Client: What surface of the target does this nanobody cover?

Consultant: It covers a hydrophobic N-terminal helix, a nearby loop and strand, and part of a C-terminal helix on the Halopseudomonas rod shape-determining protein MreB.

Client: Here is the target sequence: MLKSFFEEKLYVRVGVNQFEIDNLSTGKSTIVTAADPFTTRRLLVGEFSSAESQLRDGIRRAQKPGLFRRSPAVVIHPLDMIEDGLCQVESRLFMELAAGAGAHRFVLWTGSRLSPRQALEKLDQV

And the starting nanobody: QVQLQESGGGLVQAGGSLRLSCAASGNSLSTLITGWYRQAPGKEREFVAAINPLDSTPYADSVKGRFTISRDNAKNTVYLQMNSLKPEDTAVYYCASGLGEYWGQGTQVTVSS

Backbone model:
């Protein structure tokens, strides 16, 4: 109960070669501009290993500093190249990206940009 | 970026009541977890109560049924209503928010027998 209550929660928006990471638990924000591009012509995240590595680093920077960093809960929200929704492969890709970047629990969102409260509500439903 | 100021502490007789306030400046407490912790002399700081943005309110077992945490978003303030106070509740009470990113200076509560 208290472990889940004090869980660190992040809202990650994925753009073209960019992650925007809001720490919902501290109110701080981090932007990652990918030095090693991950967006390809066909896929927002085409170079998966590049995206995963750079998101992992971005999440570490966004989390509260401390000796015992715990794996966060993450809303992952692709903002580009999602016309007509995601196919099953794309949906799996974003879930794997969140997991590989360090989330122990995650929600894929494809709708309108969420307010901080809305993002917290999405995480509470899983 | 969030500064917290506690108030409402003092001296009270056993069985009495106090209400602590934690007023925030800067970011709104409505989207953060905010809680109360206390530390008695010679003891480690211990959890008392917390409130999250969805109004879930866990309490330490030692205070359940006697203490109530609440939040007033318009005043950007979190409260701890303390009833049926006991001498063992004597401590400095600290407000903390943002998973311990932000702490107040503390307010002394002394419960005499």
């Amino acid at each position: 109960m208290l472990k889940s209550f004090f869980e660190e929660k992040l809202y990650v928006r994925v753009g073209v070669n960019q992650f925007e990471i809001d720490n919902l638990s501290t109110g701080k924000s981090t932007i990652v501009t990918a030095a090693d591009p991950f967006t390809t012509r066909r896929l927002l995240v085409g170079e998966f290993s590049s995206a995963e590595s750079q998101l992992r680093d971005g999440i570490r920077r966004a989390q509260k500093p401390g000796l015992f960093r715990r794996s966060p809960a993450v809303v992952i929200h692709p903002l580009d190249m999602i016309e007509d929704g995601l196919c099953q492969v794309e949906s799996r890709l974003f879930m794997e990206l969140a997991a590989g970047a360090g989330a122990h629990r995650f929600v894929l969102w494809t709708g309108s940009r969420l307010s901080p409260r809305q993002a917290l509500e999405k995480l509470d439903q899983v | 970026q969030v500064q917290l100021q506690e108030s409402g502490g003092g001296l009270v007789q056993a069985g009495g009541s106090l209400r602590l306030s934690c007023a925030a400046s800067g970011n709104s407490l409505s989207t953060l977890i905010t809680g109360w912790y206390r530390q008695a002399p010679g003891k480690e700081r211990e959890f008392v109560a917390a409130i999250n943005p969805l109004d879930s309110t866990p309490y330490a077992d030692s205070v359940k049924g006697r203490f109530t945490i609440s939040r007033d978003n318009a005043k950007n303030t979190v409260y701890l209503q303390m009833n049926s106070l006991k001498p063992e509740d004597t401590a400095v009470y600290y407000c903390a928010s943002g998973l311990g990113e932000y702490w107040g200076q503390g307010t002394q509560v002394t419960v005499s027998s």

Consultant: Numbering runs sequentially along each chain, without an antibody scheme. All structures and binding effects here are computed rather than measured.

Client: Binder Leu32 in CDR1 touches target Thr26, and Leu54 in CDR2 touches target Asp124. What affinity change is expected for L32Y+L54F?

Consultant: A large predicted decrease from the start. No reliable pose emerges. The two larger rings may be hard to accommodate here, but neither can be blamed individually.

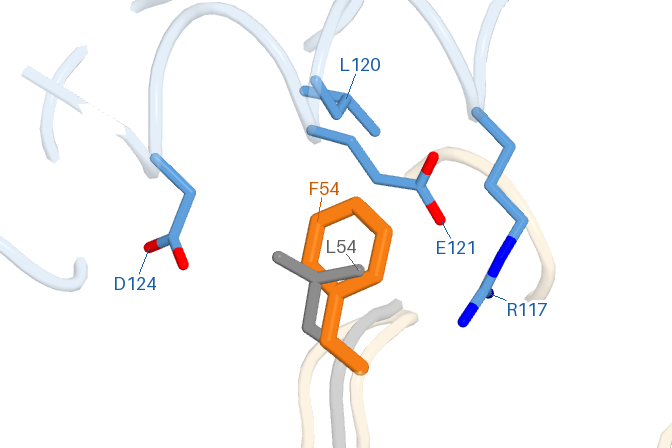
L54F overlaid on the earlier pose, with the old side chain gray, the new one orange, and target Arg117, Leu120, Glu121 and Asp124 blue. Dashes in these pictures mark polar contacts in a single prediction; a bond that most other predictions lack is treated as absent in the text.

Client: How does L32Y+T57L compare with the start? Leu32 meets target Thr26, while Thr57 in CDR2 has no steady partner.

Consultant: Predicted binding is greatly impaired. The variant cannot be placed with confidence, so contacts offer no explanation.

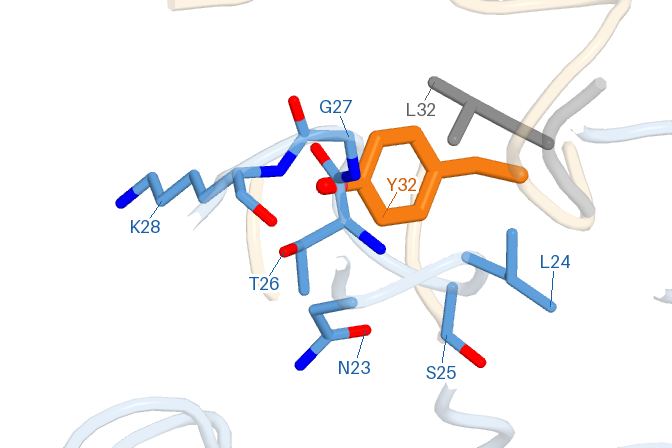
L32Y overlaid on the earlier pose, beside target residues Asn23 through Lys28.

Client: Ala50 in CDR2 rests against target Phe5. What happens with A50M?

Consultant: Modelled binding gets much weaker, and the pose is uncertain. Methionine may be too long for the space beside that ring.

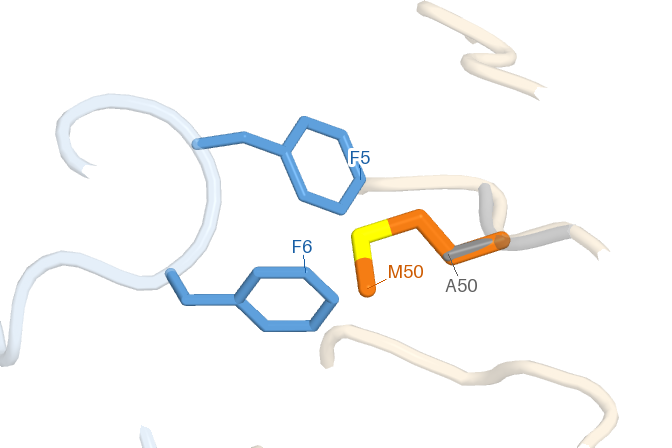
A50M overlaid on the earlier pose, near target Phe5 and Phe6.

Client: How does T57L fare alone, given that Thr57 makes no lasting target contact?

Consultant: It is predicted to underperform the start badly, with no dependable pose. Threonine may support the shape of CDR2, and its loss could account for the L32Y+T57L result.

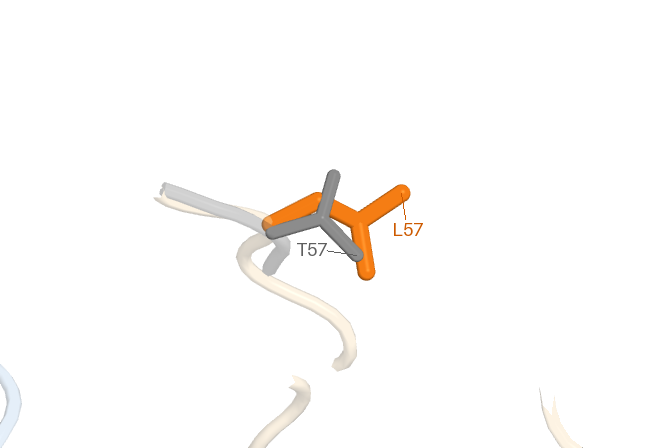
T57L overlaid on the earlier pose, with no target residue close enough to draw.

Client: Gly100 in CDR3 grazes target Lys64. Is G100H an improvement or a regression?

Consultant: Neither; it is predicted to perform on par, so the start stays. Histidine reaches target Phe6, but that contact brings no evident benefit.

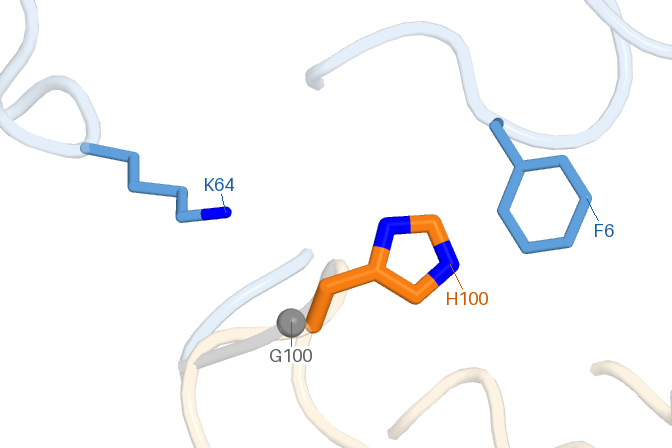
G100H with target Phe6 and Lys64.

Client: Ile33 in CDR1 contacts target Phe5 and Phe6, and Leu54 meets target Asp124. What is your verdict on I33L+L54P?

Consultant: Unfavourable; predicted binding drops sharply, and no clear pose remains. Different branching might spoil the fit against the rings, or proline might distort CDR2.

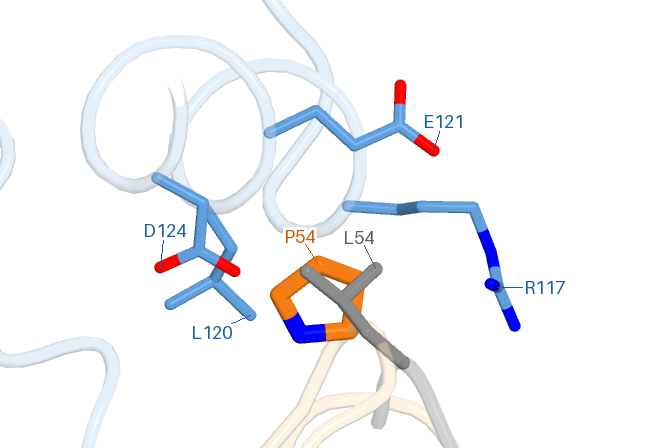
L54P with target Arg117, Leu120, Glu121 and Asp124.

Client: Asn52 and Ser56 in CDR2 both lie against target Phe5. What change is expected from N52A+S56G?

Consultant: A large decrease in predicted affinity. The placement is unresolved, but trimming both side chains plausibly removes support around that ring.

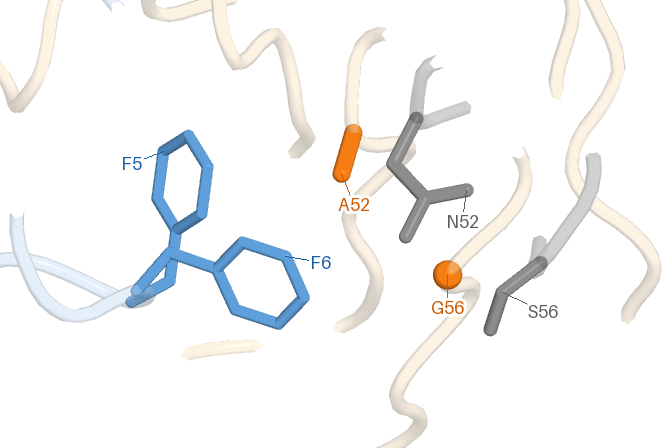
N52A+S56G with target Phe5 and Phe6.

Client: And how does S56G alone compare, removing just the serine beside target Phe5?

Consultant: Predicted binding is impaired relative to the start. Glycine only brushes the ring, and binder Thr31 loses target Pro116. A more flexible CDR2 may let the binder shift.

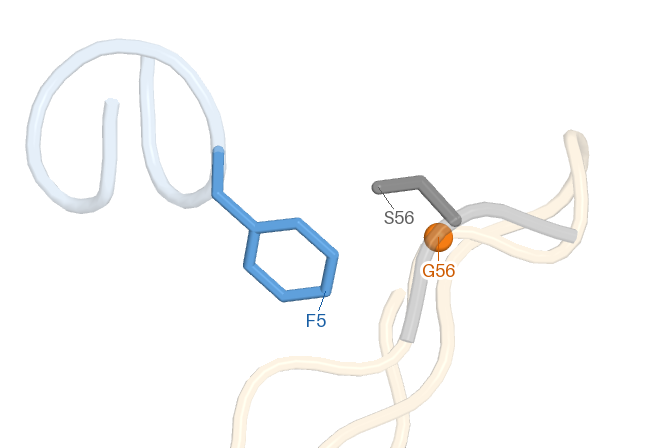
S56G with target Phe5.

Client: Thr31 in CDR1 touches target Pro116, and Pro58 in CDR2 touches target Leu2 and Phe5. What if we go with T31V+P58A?

Consultant: Predicted binding improves, making this the best design so far. Val31 only skims target Leu24 and Leu120, while Ala58 keeps target Phe5. Binder Ser56 eases off that ring, and binder Glu101 gains a salt bridge to target Lys64. The binder may settle more favourably, though neither edit can take sole credit.

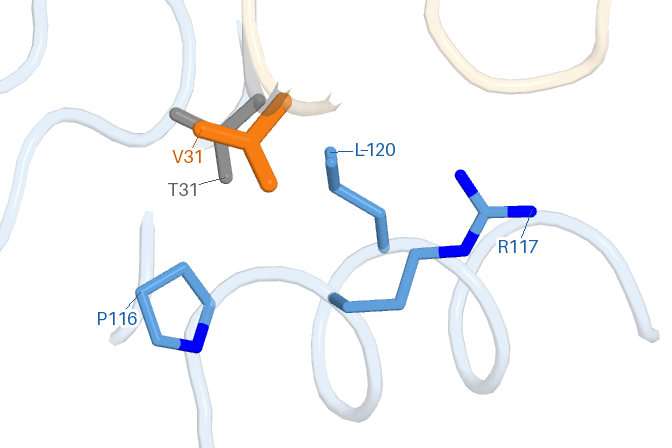
T31V with target Pro116, Arg117 and Leu120.

Client: In CDR3, Gly98 lightly touches target Ser25, Thr26 and Lys64, and Tyr102 hydrogen-bonds to the target's Thr26 backbone. How do you rate adding G98L+Y102L?

Consultant: It is predicted to fall far below the best design so far, without a trustworthy pose. Leucine lacks tyrosine's hydroxyl, and may be too bulky at 98.

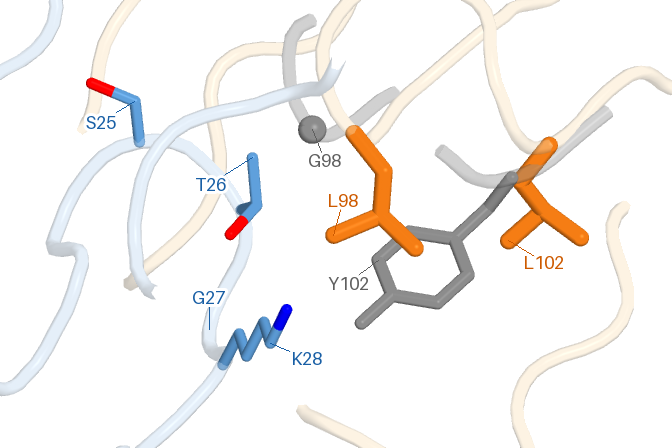
G98L+Y102L with target Ser25, Thr26, Gly27 and Lys28.

Client: In CDR1, Ser30 grazes target Arg117 and Leu32 contacts target Thr26. Is S30N+L32Y a step forward or back?

Consultant: A predicted improvement, and both edits carry forward. Asn30 makes a backbone hydrogen bond with target Arg117, and Tyr32 spreads across target Ser25, Thr26 and Gly27. Binder Val31 now engages target Pro116 and Leu120, and binder Leu99 adds target Thr26. A flat ring may suit those small residues, though the two edits' effects are not separated.

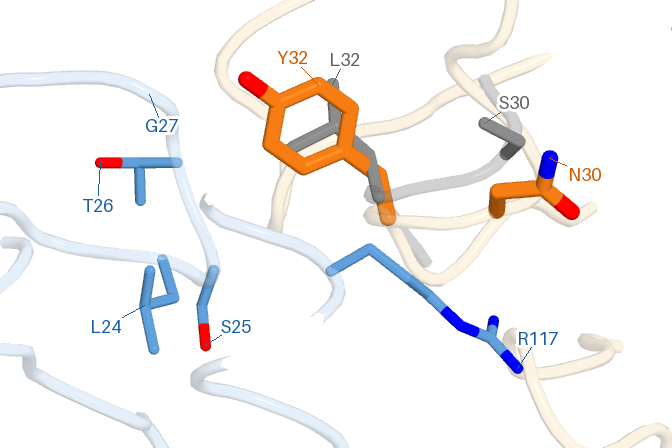
S30N+L32Y with target Leu24 through Gly27, and Arg117.

Client: Asn30 has that bond to target Arg117, and Ser56 now just brushes target Phe5. Your verdict on N30V+S56A?

Consultant: Unfavourable; computed binding falls steeply. Val30 loses the hydrogen bond, Ala56 stays marginal, and binder Val31 loses target Pro116. CDR1 may have shifted, but either edit could be responsible.

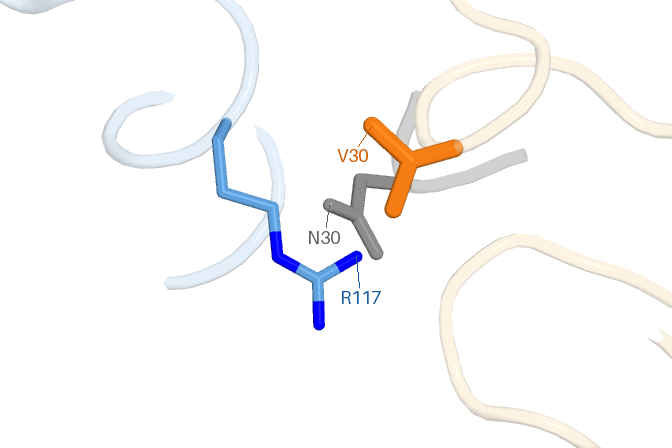
N30V with target Arg117.

Client: Tyr32 covers target Ser25 through Gly27, while Ser56 hardly reaches target Phe5. What should Y32L+S56Y do to affinity?

Consultant: A decrease is predicted. Tyr56 does engage target Phe5, but Leu32 keeps only target Thr26, and binder Val31 loses target Leu120. The lost coverage may outweigh the new contact.

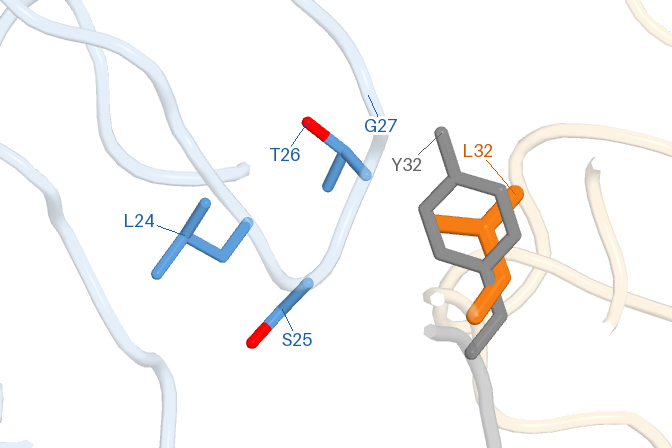
Y32L with target Leu24, Ser25, Thr26 and Gly27.

Client: Leu54 still touches target Asp124. How does L54F alone compare with the best design so far?

Consultant: Predicted binding is improved, and the edit is kept. Phe54 lies against target Arg117, Leu120, Glu121 and Asp124, probably covering the leucine and the carbon stems of the charged residues. Tyr32 and Phe54 together fared badly on the starting sequence, so their value seems to depend on the edits acquired since.

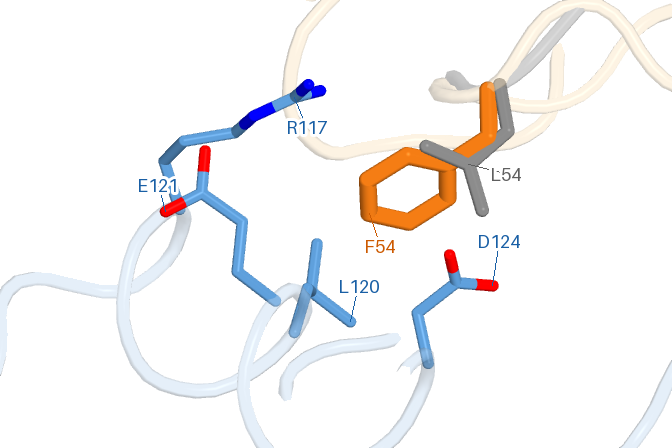
L54F with target Arg117, Leu120, Glu121 and Asp124.

Client: With Phe54 lying along that target helix, what happens with F54D?

Consultant: Modelled binding gets much weaker. Asp54 finds no stable contact, binder Val31 loses target Leu120, and binder Pro53 loses its backbone hydrogen bond to target Arg117. Besides the missing ring, repulsion from target Glu121 and Asp124 probably hurts.

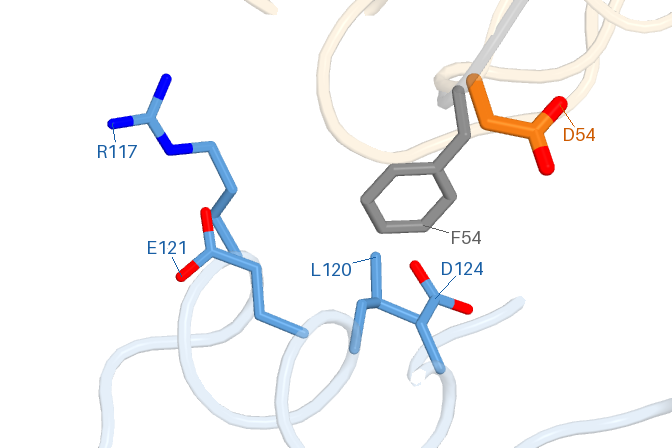
F54D with target Arg117, Leu120, Glu121 and Asp124.

Client: Phe54 covers the same helix, and Ala58 touches target Phe5. How would you evaluate F54G+A58I?

Consultant: It is expected to underperform the best design so far. Gly54 has no steady partner, although binder Val31 gains target Arg117 and binder Pro53 gains target Leu120. Ile58 reaches target Phe5 and Phe6, but binder Phe47 loses target Leu2 and Phe6, and binder Ala50 also loses the latter. Both ring removal and crowding by isoleucine may contribute.

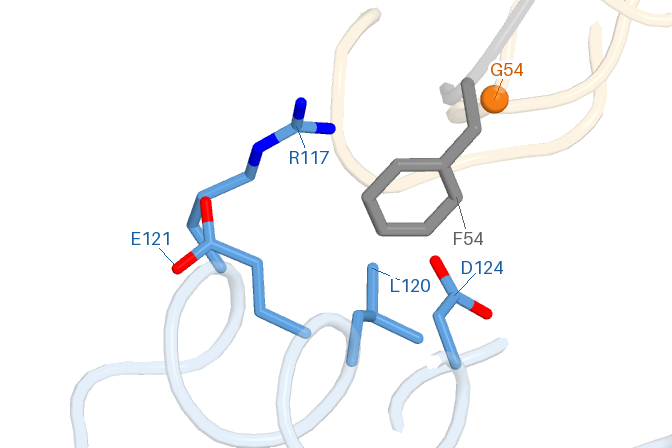
F54G with target Arg117, Leu120, Glu121 and Asp124.

Client: Tyr32 spans target Ser25 through Gly27, and Gly100 skims target Lys64. Is Y32R+G100E an improvement or a regression?

Consultant: A predicted regression. Arg32 hydrogen-bonds to the target's Leu24 backbone and keeps Ser25 and Thr26, but not Gly27. Glu100 forms no salt bridge with target Lys64. Binder Pro53 gains target Leu120, while binder Leu99 loses target Thr26. The new charges may not repay the cost of shedding water.

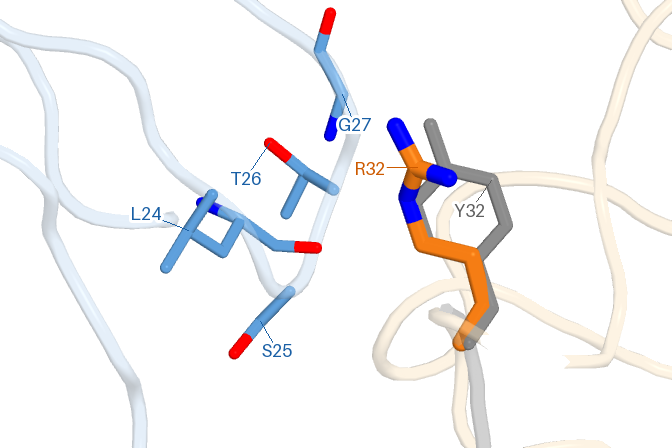
Y32R with target Leu24, Ser25, Thr26 and Gly27.

Client: Asn30 makes its backbone hydrogen bond with target Arg117. What verdict would you give N30I?

Consultant: Neutral; predicted binding is about flat, so Asn30 stays. Ile30 keeps the bond and also leans on that arginine, suggesting that the amide side chain is dispensable.

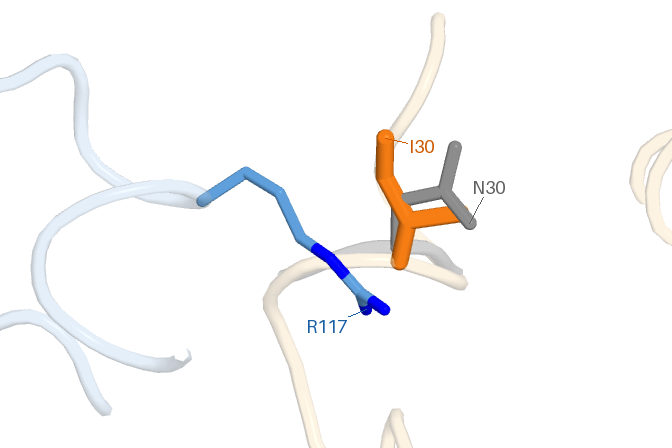
N30I with target Arg117.

Client: Which design is best overall?

Consultant: The one carrying S30N+T31V+L32Y+L54F+P58A, which has a confidently modelled interface and is predicted to bind far better than the start. Its sequence is: QVQLQESGGGLVQAGGSLRLSCAASGNSLNVYITGWYRQAPGKEREFVAAINPFDSTAYADSVKGRFTISRDNAKNTVYLQMNSLKPEDTAVYYCASGLGEYWGQGTQVTVSS

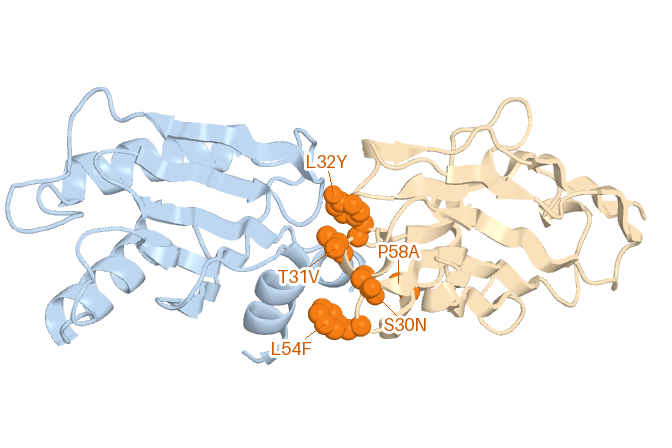
The final complex, with the target pale blue, the binder pale orange, and side chains that differ from the start as orange spheres.

Client: So what does this target want from a binder?

Consultant: The predictions favour close packing around target Leu2, Phe5 and Phe6, supplied by the binder's hydrophobic Ile33, Phe47 and Leu99, along with Asn52 and small alanines at 50 and 58.

Along target Ser25 through Lys28, they favour a design with aromatic Tyr32, a hydrogen bond from Tyr102, and acidic Glu101 pairing with target Lys28 and Lys64. On the C-terminal helix, they favour hydrophobic Val31 and aromatic Phe54, with backbone hydrogen bonds from binder positions 30 and 53 to target Arg117. The rings at 32 and 54 succeed only in designs already carrying Asn30, Val31 and Ala58.

The predictions argue against methionine at binder position 50, an acid at 54, glycine at 56 and leucine at 57, even though that last position has no steady target contact. Evidence from paired edits also suggests leaving binder Ile33, Asn52, Gly98 and Tyr102 alone.